The binding site on this ComEA family DNA-binding protein, from Leptolyngbya sp. FACHB-261, posed a mixed chemical problem. Leucine, valine and aromatic side chains lay among alanines and glycines, which offer little to grip but leave the backbone accessible, and both acidic and basic groups stood nearby. A binder had to cover the nonpolar surface while accommodating those polar groups.

Target sequence: MLNDPYHRLQSLSEVEVAVRLGLVVDVNRASVDDWLRLPGISIRQARSLVSLTRAGVQFYCLEDVAGAIGAPVEQLQTLAPALRFCFYDPDGAELPVRLDPNLASSEELANLPGVDSNLAQAITHNRGQHGPYRDLADLQQRLHLPPKLTATLLHHIQF

Starting minibinder, 64 residues: MRRERRRRRFRRPLRQFLQILLEILEAAKNATDPEDAAEYIEEIRQFLKFFKRMLRRYRRELRR

Modelled complex:
Amino acid sequence: MLNDPYHRLQSLSEVEVAVRLGLVVDVNRASVDDWLRLPGISIRQARSLVSLTRAGVQFYCLEDVAGAIGAPVEQLQTLAPALRFCFYDPDGAELPVRLDPNLASSEELANLPGVDSNLAQAITHNRGQHGPYRDLADLQQRLHLPPKLTATLLHHIQF
Amino acid sequence: MRRERRRRRFRRPLRQFLQILLEILEAAKNATDPEDAAEYIEEIRQFLKFFKRMLRRYRRELRR
């Protein structure tokens, strides 16, 4: 069973077969692991694509994806059958996208309900000293977050 | 008021664009192989083209 999230497609015919078997990458919701299933997408590129969509960017066409990873569009033409461009209502731009505390700046973290500047700085400092957070429980434990704040953050943070 | 909400909506995307650009620039600056440095510079060019397209889309939204 292929449960390895880092399995990569090697050729155009492999992409076509994977699409027939149900592989579709929703470019505007895909995870890093989803992107890494595609040939020619590095982990750095996958992280950049996901960080942009988490920040509220929507990709409208293959050229947007190519530009976001710094590649000419013709390098991605073979991936096009596996890519789906679903457009999500942008009226949620005023509503915060869930933040990743491993990627967010202290300024962004300070915008979360119940997180002031001091706590936001503590989150980024602890991240730099002790490495990335694995989940909300890890964040709660390392920063000694109150249970009410942790419950609130459940709806505003993703990892 | 709609324009102010649209400007705030775009703040996070703009910040993320700048963070990615700075990462590519740092990699280009630290490259020891001239061919790697040239590849990073081409990556920057393509990324800036995408950024310009995003800015044009944003400006069109402000005019509405």

All structures and outcomes here were computed, and none was checked by experiment.

The starting design met the target with two helices. The first ran past target S48, L52, A55 and V57, while the second covered the stretch from target F59 to A71. Each step edited the current lead, meaning the best binder so far, which at first was the starting design.

## Step 1: P13F+Q16Y+E42S

Binder P13 had rested on target A55 and V57. Binder Q16 had hydrogen-bonded to target S51 and touched L52 and A55, while binder E42 only grazed target G70. The result was a large predicted loss. F13 met target L52 and V57, Y16 kept only target A55, and binder F17 lost target L52. The new rings may have crowded the first helix, though no edit was isolated.

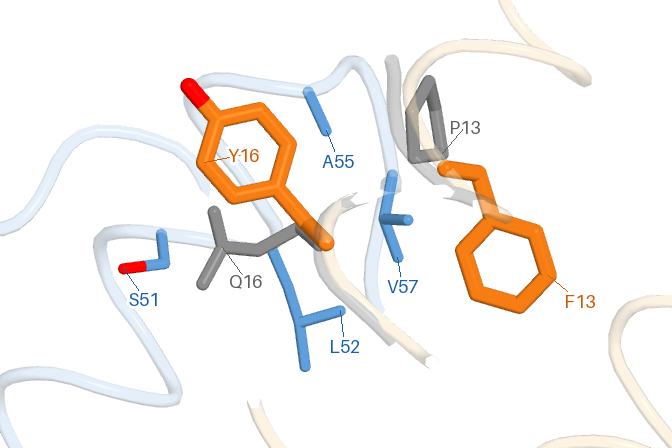
Q16Y and P13F near target S51, L52, A55 and V57, with old side chains gray, new ones orange and target residues blue. Each close-up shows one of several predicted models, with close polar atoms joined by dashes; only those that persist from model to model count as bonds in the text.

## Step 2: R15K

On the first helix, binder R15 had formed a salt bridge with target E107. Computed binding was about the same, and the current lead stayed. The lysine found no steady partner, suggesting that the bridge contributed little.

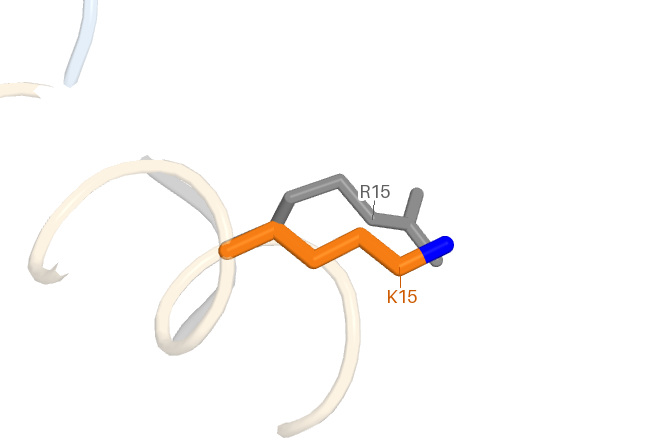
R15K, with no target residue close enough to draw.

## Step 3: I20F

Binder I20, further along that helix, had sat against target S48 and L52. Predicted affinity fell. Phenylalanine reached the same residues, but binder Q16 lost its hydrogen bond to target S51, and binder P13 lost target V57. The larger side chain probably kept its neighbors from settling onto the surface.

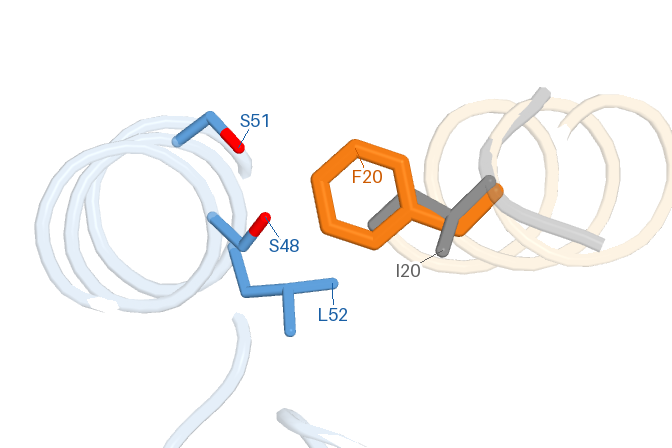
I20F beside target S48, S51 and L52.

## Step 4: R9F+R12L+I20F

Binder R9 and R12 had hydrogen-bonded to the target backbone at P90 and R54, respectively, with R12 also pairing with target E108. Binder I20 had touched target S48 and L52. This variant was predicted to bind far worse and could not be placed reliably. Removing polar contacts may have compounded the cost already seen for I20F.

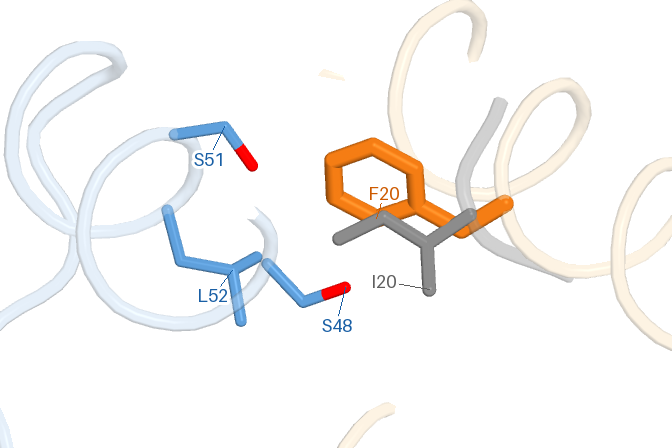
I20F laid onto the earlier pose, near target S48, S51 and L52.

## Step 5: L22A

Binder L22, in the first helix, had made no lasting contact with the target. Predicted affinity was essentially unchanged, and the edit was not kept. Alanine made no steady contact either, as expected for a position outside the interface.

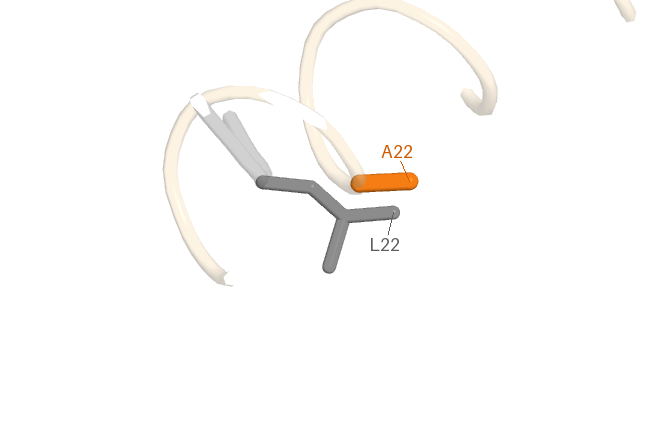
L22A, with no target residue within drawing range.

## Step 6: R6I+Q16A+Q46R

Binder R6 had lacked a steady partner, and Q16 had contacted target S51, L52 and A55. On the second helix, binder Q46 had lain against target G70 and A71. Computed binding went up, and this variant became the current lead.

R46 hydrogen-bonded to the backbone of target G70 and stretched along A71 and P72. Binder I6 had no stable contact, and A16 only brushed its former partners. Arginine's long, hydrogen-donating side chain plausibly suited the exposed loop backbone, but the gain belonged to the three edits together.

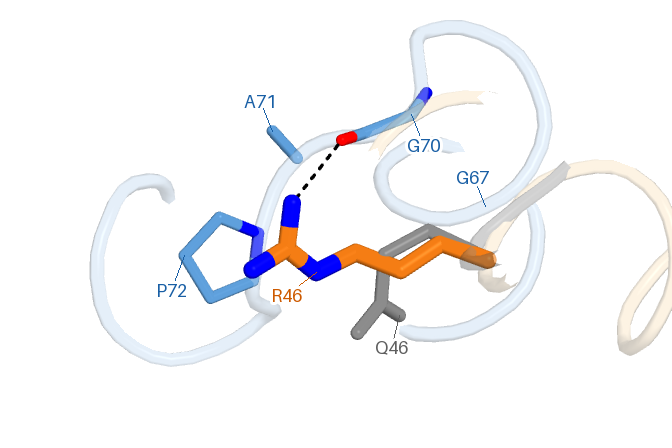
Q46R alongside target G67, G70, A71 and P72.

## Step 7: R12F

In the new lead, binder R12 had hydrogen-bonded to the backbone of target R54 and touched A55. There was no clear predicted gain or loss, so arginine stayed. F12 made no steady contact and the binder shifted, bringing its F17 onto target V57 and its F50 onto target L52, while its M54 left V57. Repacking may have offset the missing bond.

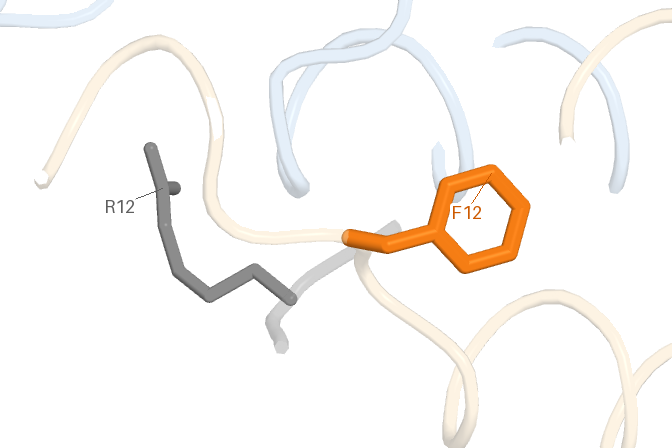
R12F, with no target residue near enough to show.

## Step 8: R57F

Late in the second helix, binder R57 had leaned on target Y60 and formed a salt bridge with D64. The edit was predicted to weaken binding. Phenylalanine held neither contact, and binder R53 lost its hydrogen bond to the backbone of target E63. A neutral ring apparently could not replace a positive charge at this acidic patch.

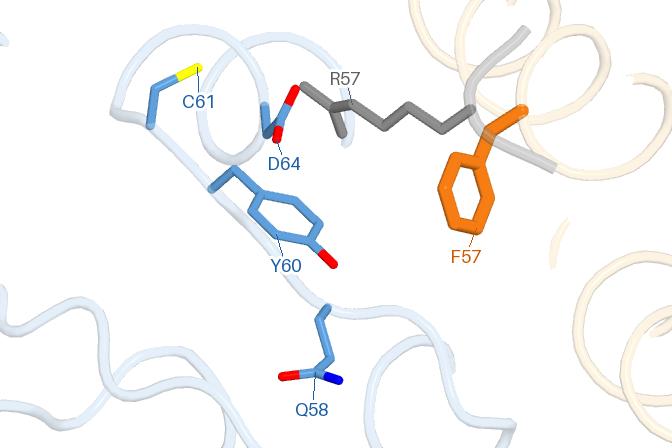
R57F near target Q58, Y60, C61 and D64.

## Step 9: F50L

Binder F50 had nestled against target F59, D64, G67 and A68. Computed binding held about level, and the current lead kept phenylalanine. Leucine lost target F59 but retained the rest, while binder R9 gained a salt bridge to target D91. An aromatic ring therefore seemed dispensable here.

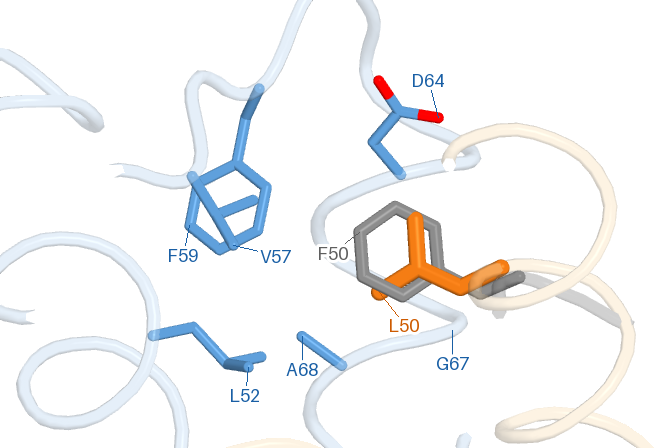
F50L among target L52, V57, F59, D64, G67 and A68.

## Step 10: F50W

The same phenylalanine, lying on target F59, D64, G67 and A68, became tryptophan. The variant was predicted to bind worse. W50 added target L52 and V57 and a hydrogen bond to D64, but binder F17 lost target L52. The indole may have been too bulky, gaining its contacts at a neighbor's expense.

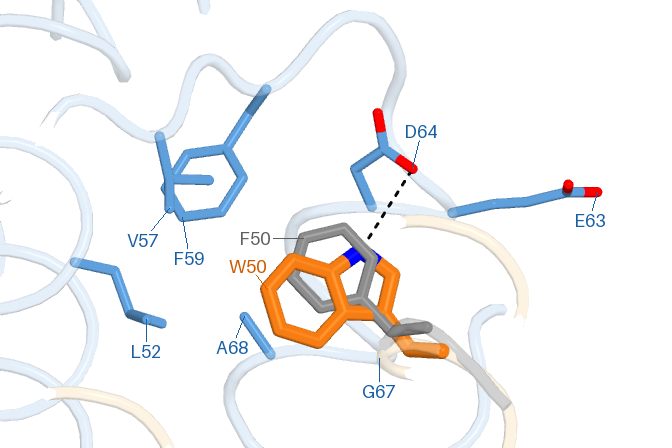
F50W with target L52, V57, F59, D64, G67 and A68.

## Step 11: E43V

Binder E43, on the second helix, had formed a salt bridge with target R44 and touched G70. Predicted affinity hardly moved, and glutamate was retained. Valine kept only the G70 contact. Exposed charge pairs compete with water, which may explain why losing this one mattered so little.

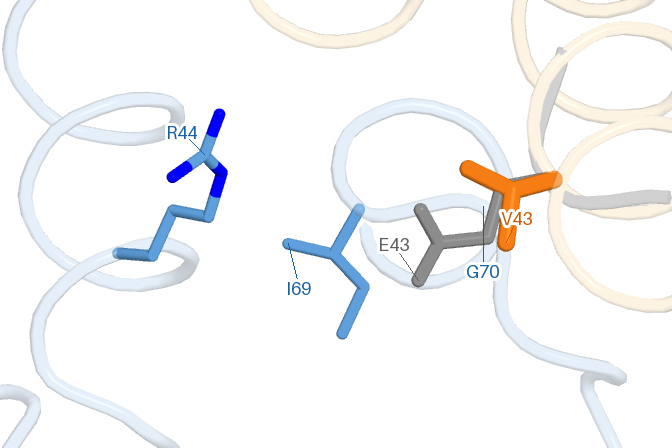
E43V next to target R44, I69 and G70.

## Step 12: I20S+E43T+F50Y

Binder I20 had covered target S48 and L52, binder E43 had paired with target R44, and binder F50 had occupied the patch around target F59 and A68. Computed binding went down sharply. S20 merely grazed target S48, T43 lost the salt bridge, and binder M54 lost target V57, although Y50 kept the old ring's partners. Lost nonpolar packing at position 20 or a poorly accommodated tyrosine hydroxyl could have been responsible.

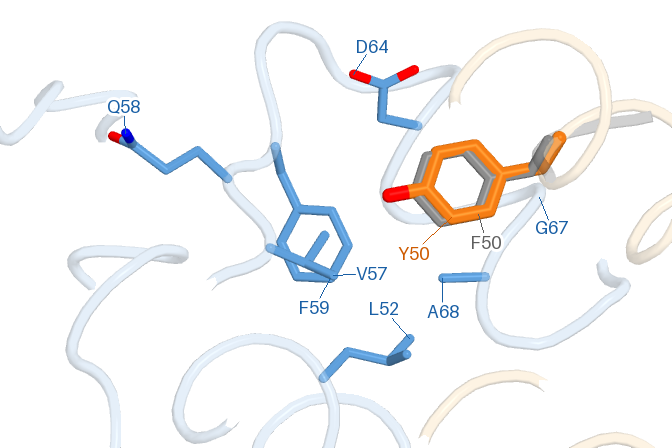
F50Y amid target V57, F59, D64, G67 and A68.

## Step 13: P13L+E43R+F50I

Binder P13 had touched target A55 and V57, while binder E43 and F50 had faced target R44 and the F59 patch, respectively. A large predicted loss followed, with no trustworthy binding geometry to inspect. Repulsion between binder R43 and target R44 was one possible cause, but the effects of the three edits could not be separated.

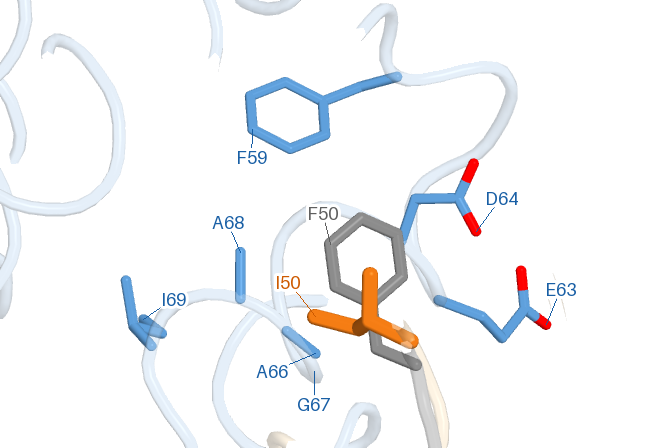
F50I laid onto the earlier pose, near target F59, D64, G67 and A68.

## Step 14: R9M+I20Y+R46L

In the current lead, R9 had only skimmed target A55, I20 had met target S48 and L52, and R46 had bonded to the backbone of target G70. Predicted affinity fell steeply. In a shifted pose, M9 touched target P90, and Y20 hydrogen-bonded to target R44 but left L52. L46 still lay along the target loop, without the backbone bond. The new contacts probably failed to make up for those lost.

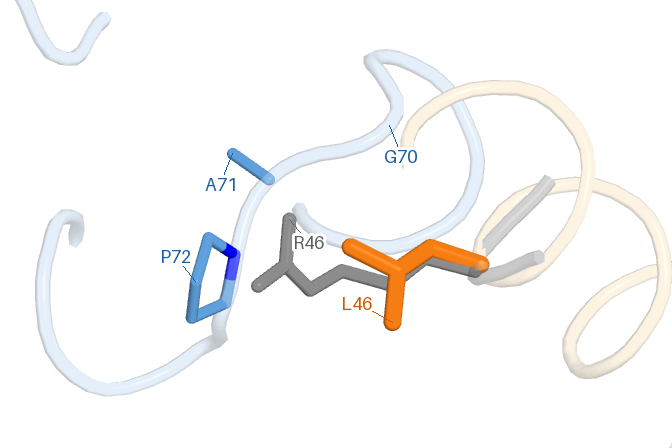
R46L beside target G70, A71 and P72.

## Step 15: R12L+F47Q+R53Y

Binder R12 had bonded to the backbone of target R54, and binder F47 had rested on target A68. Binder R53 had engaged the backbone of target E63 and the charge of D64. Together the edits were predicted to weaken binding greatly. No dependable pose emerged, so contacts could not explain the result, though removing a nonpolar ring and a charge pair from the second helix may have contributed.

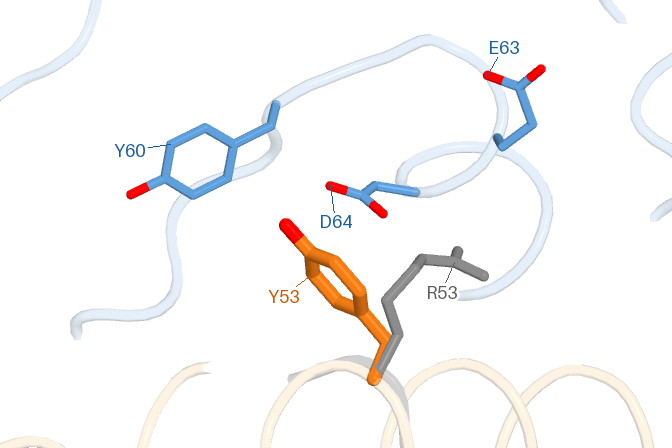
R53Y laid onto the earlier pose, near target Y60, E63 and D64.

## Step 16: P13R

Binder P13 had sat within the first helix, against target A55 and V57. Predicted affinity rose, and P13R joined R6I+Q16A+Q46R in the current lead. Arginine lay against target G56 and V57 and hydrogen-bonded to the G56 backbone, while binder R9 gained a salt bridge with target D91. The benefit may have come from closer engagement of these loops, from removing a proline that strained the helix, or both.

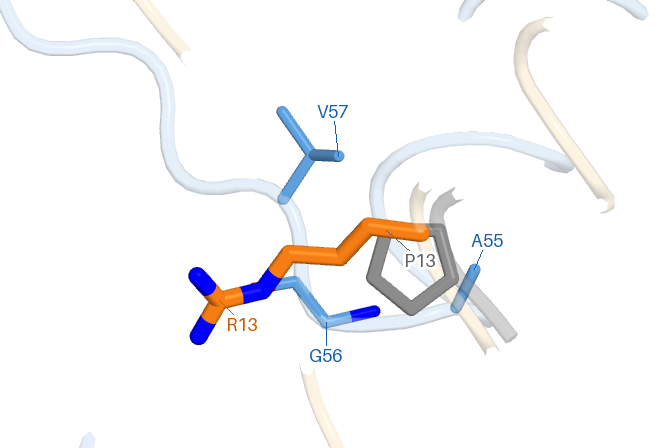
P13R by target A55, G56 and V57.

## Step 17: R13V+K29A+Y40W

Binder R13 had held the backbone of target G56, whereas binder K29 and Y40 had no steady target partners. Computed binding stayed about the same, leaving the current lead in place. V13 touched target A55, G56 and V57, W40 reached target R44, and binder R12 bonded to the backbone of target A55. Either these contacts compensated for the lost hydrogen bond, or replacing proline had mattered more than adding arginine.

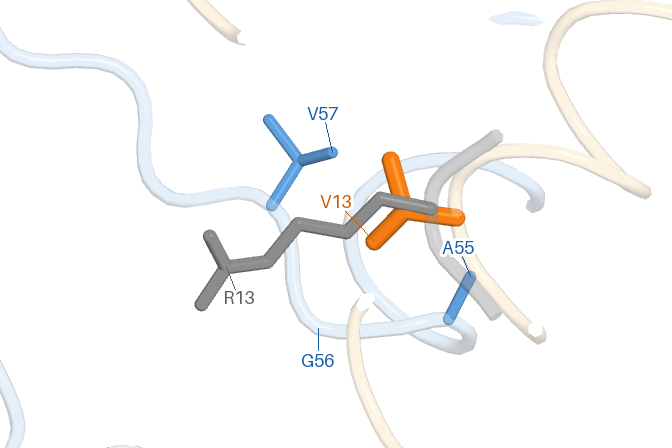
R13V against target A55, G56 and V57.

## Step 18: R53W

Binder R53 had donated a hydrogen bond to the backbone of target E63 and formed a salt bridge with D64. The edit brought a predicted loss. Tryptophan gave up both and touched target P113 instead. As at binder position 57, the acidic patch seemed to prefer a flexible cation to an aromatic ring.

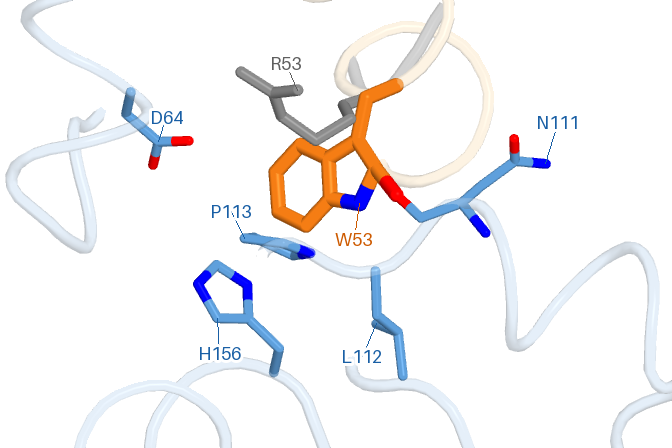
R53W with target D64, N111, L112, P113 and H156.

## Step 19: E43T+R46N+R57M

Along the second helix, binder E43 had paired with target R44, binder R46 with the backbone of target G70, and binder R57 with target D64. The variant was predicted to bind much worse. Those polar interactions disappeared and the binder moved, taking its F50 off target G67 and A68. T43 lay on the target's G70 loop, N46 made only glancing contacts, and M57 touched target Y60 and F87. The polar contacts had probably acted together to position the helix.

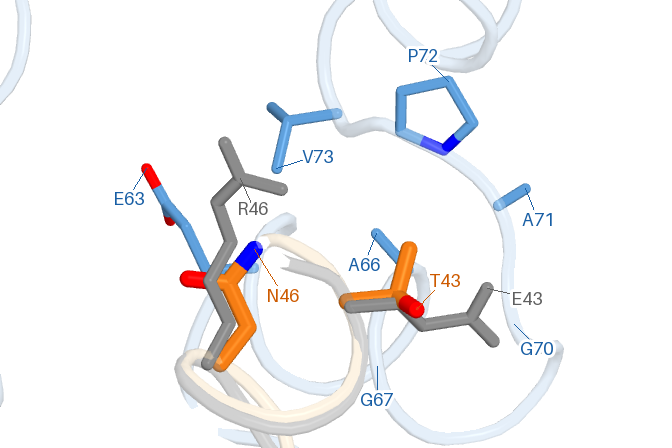
E43T and R46N near target E63, G67, G70, A71, P72 and V73.

## The resulting design

The best design was the lead from step 16, which carried R6I+P13R+Q16A+Q46R. It was predicted to bind better than the start, and its interface was modelled with confidence.

Final sequence: MRRERIRRRFRRRLRAFLQILLEILEAAKNATDPEDAAEYIEEIRRFLKFFKRMLRRYRRELRR

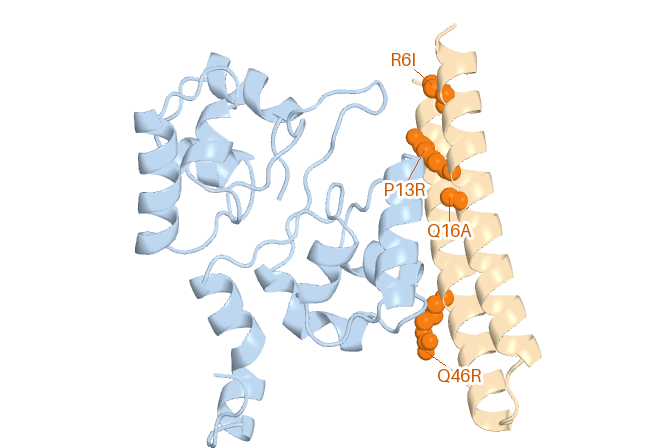
The final complex, with the target pale blue, the binder pale orange and side chains that differ from the start as orange spheres.

The predictions favored a nonpolar center of moderately sized side chains: binder I20 on target S48 and L52, binder F47 on target A68, binder F50 around target F59 and G67, and binder M54 on target V57. Leucine was tolerated at position 50, while positions 47 and 54 were never tested alone.

Around that center, they favored arginines. Binder R53 and R57 paired with target D64, and replacing either with an aromatic residue lowered computed binding. Binder R13 and R46 reached the target backbone at G56 and G70, although valine served at position 13 alongside other edits, and R46 was never isolated. Binder R5 and R9 added salt bridges to target D91. The polar contacts of binder R12, R15 and E43 could each be lost at little predicted cost.

The predictions argued against extra bulk at binder positions 20 and 50, aromatic replacements for the arginines facing target D64, and removing several polar contacts from the second helix at once.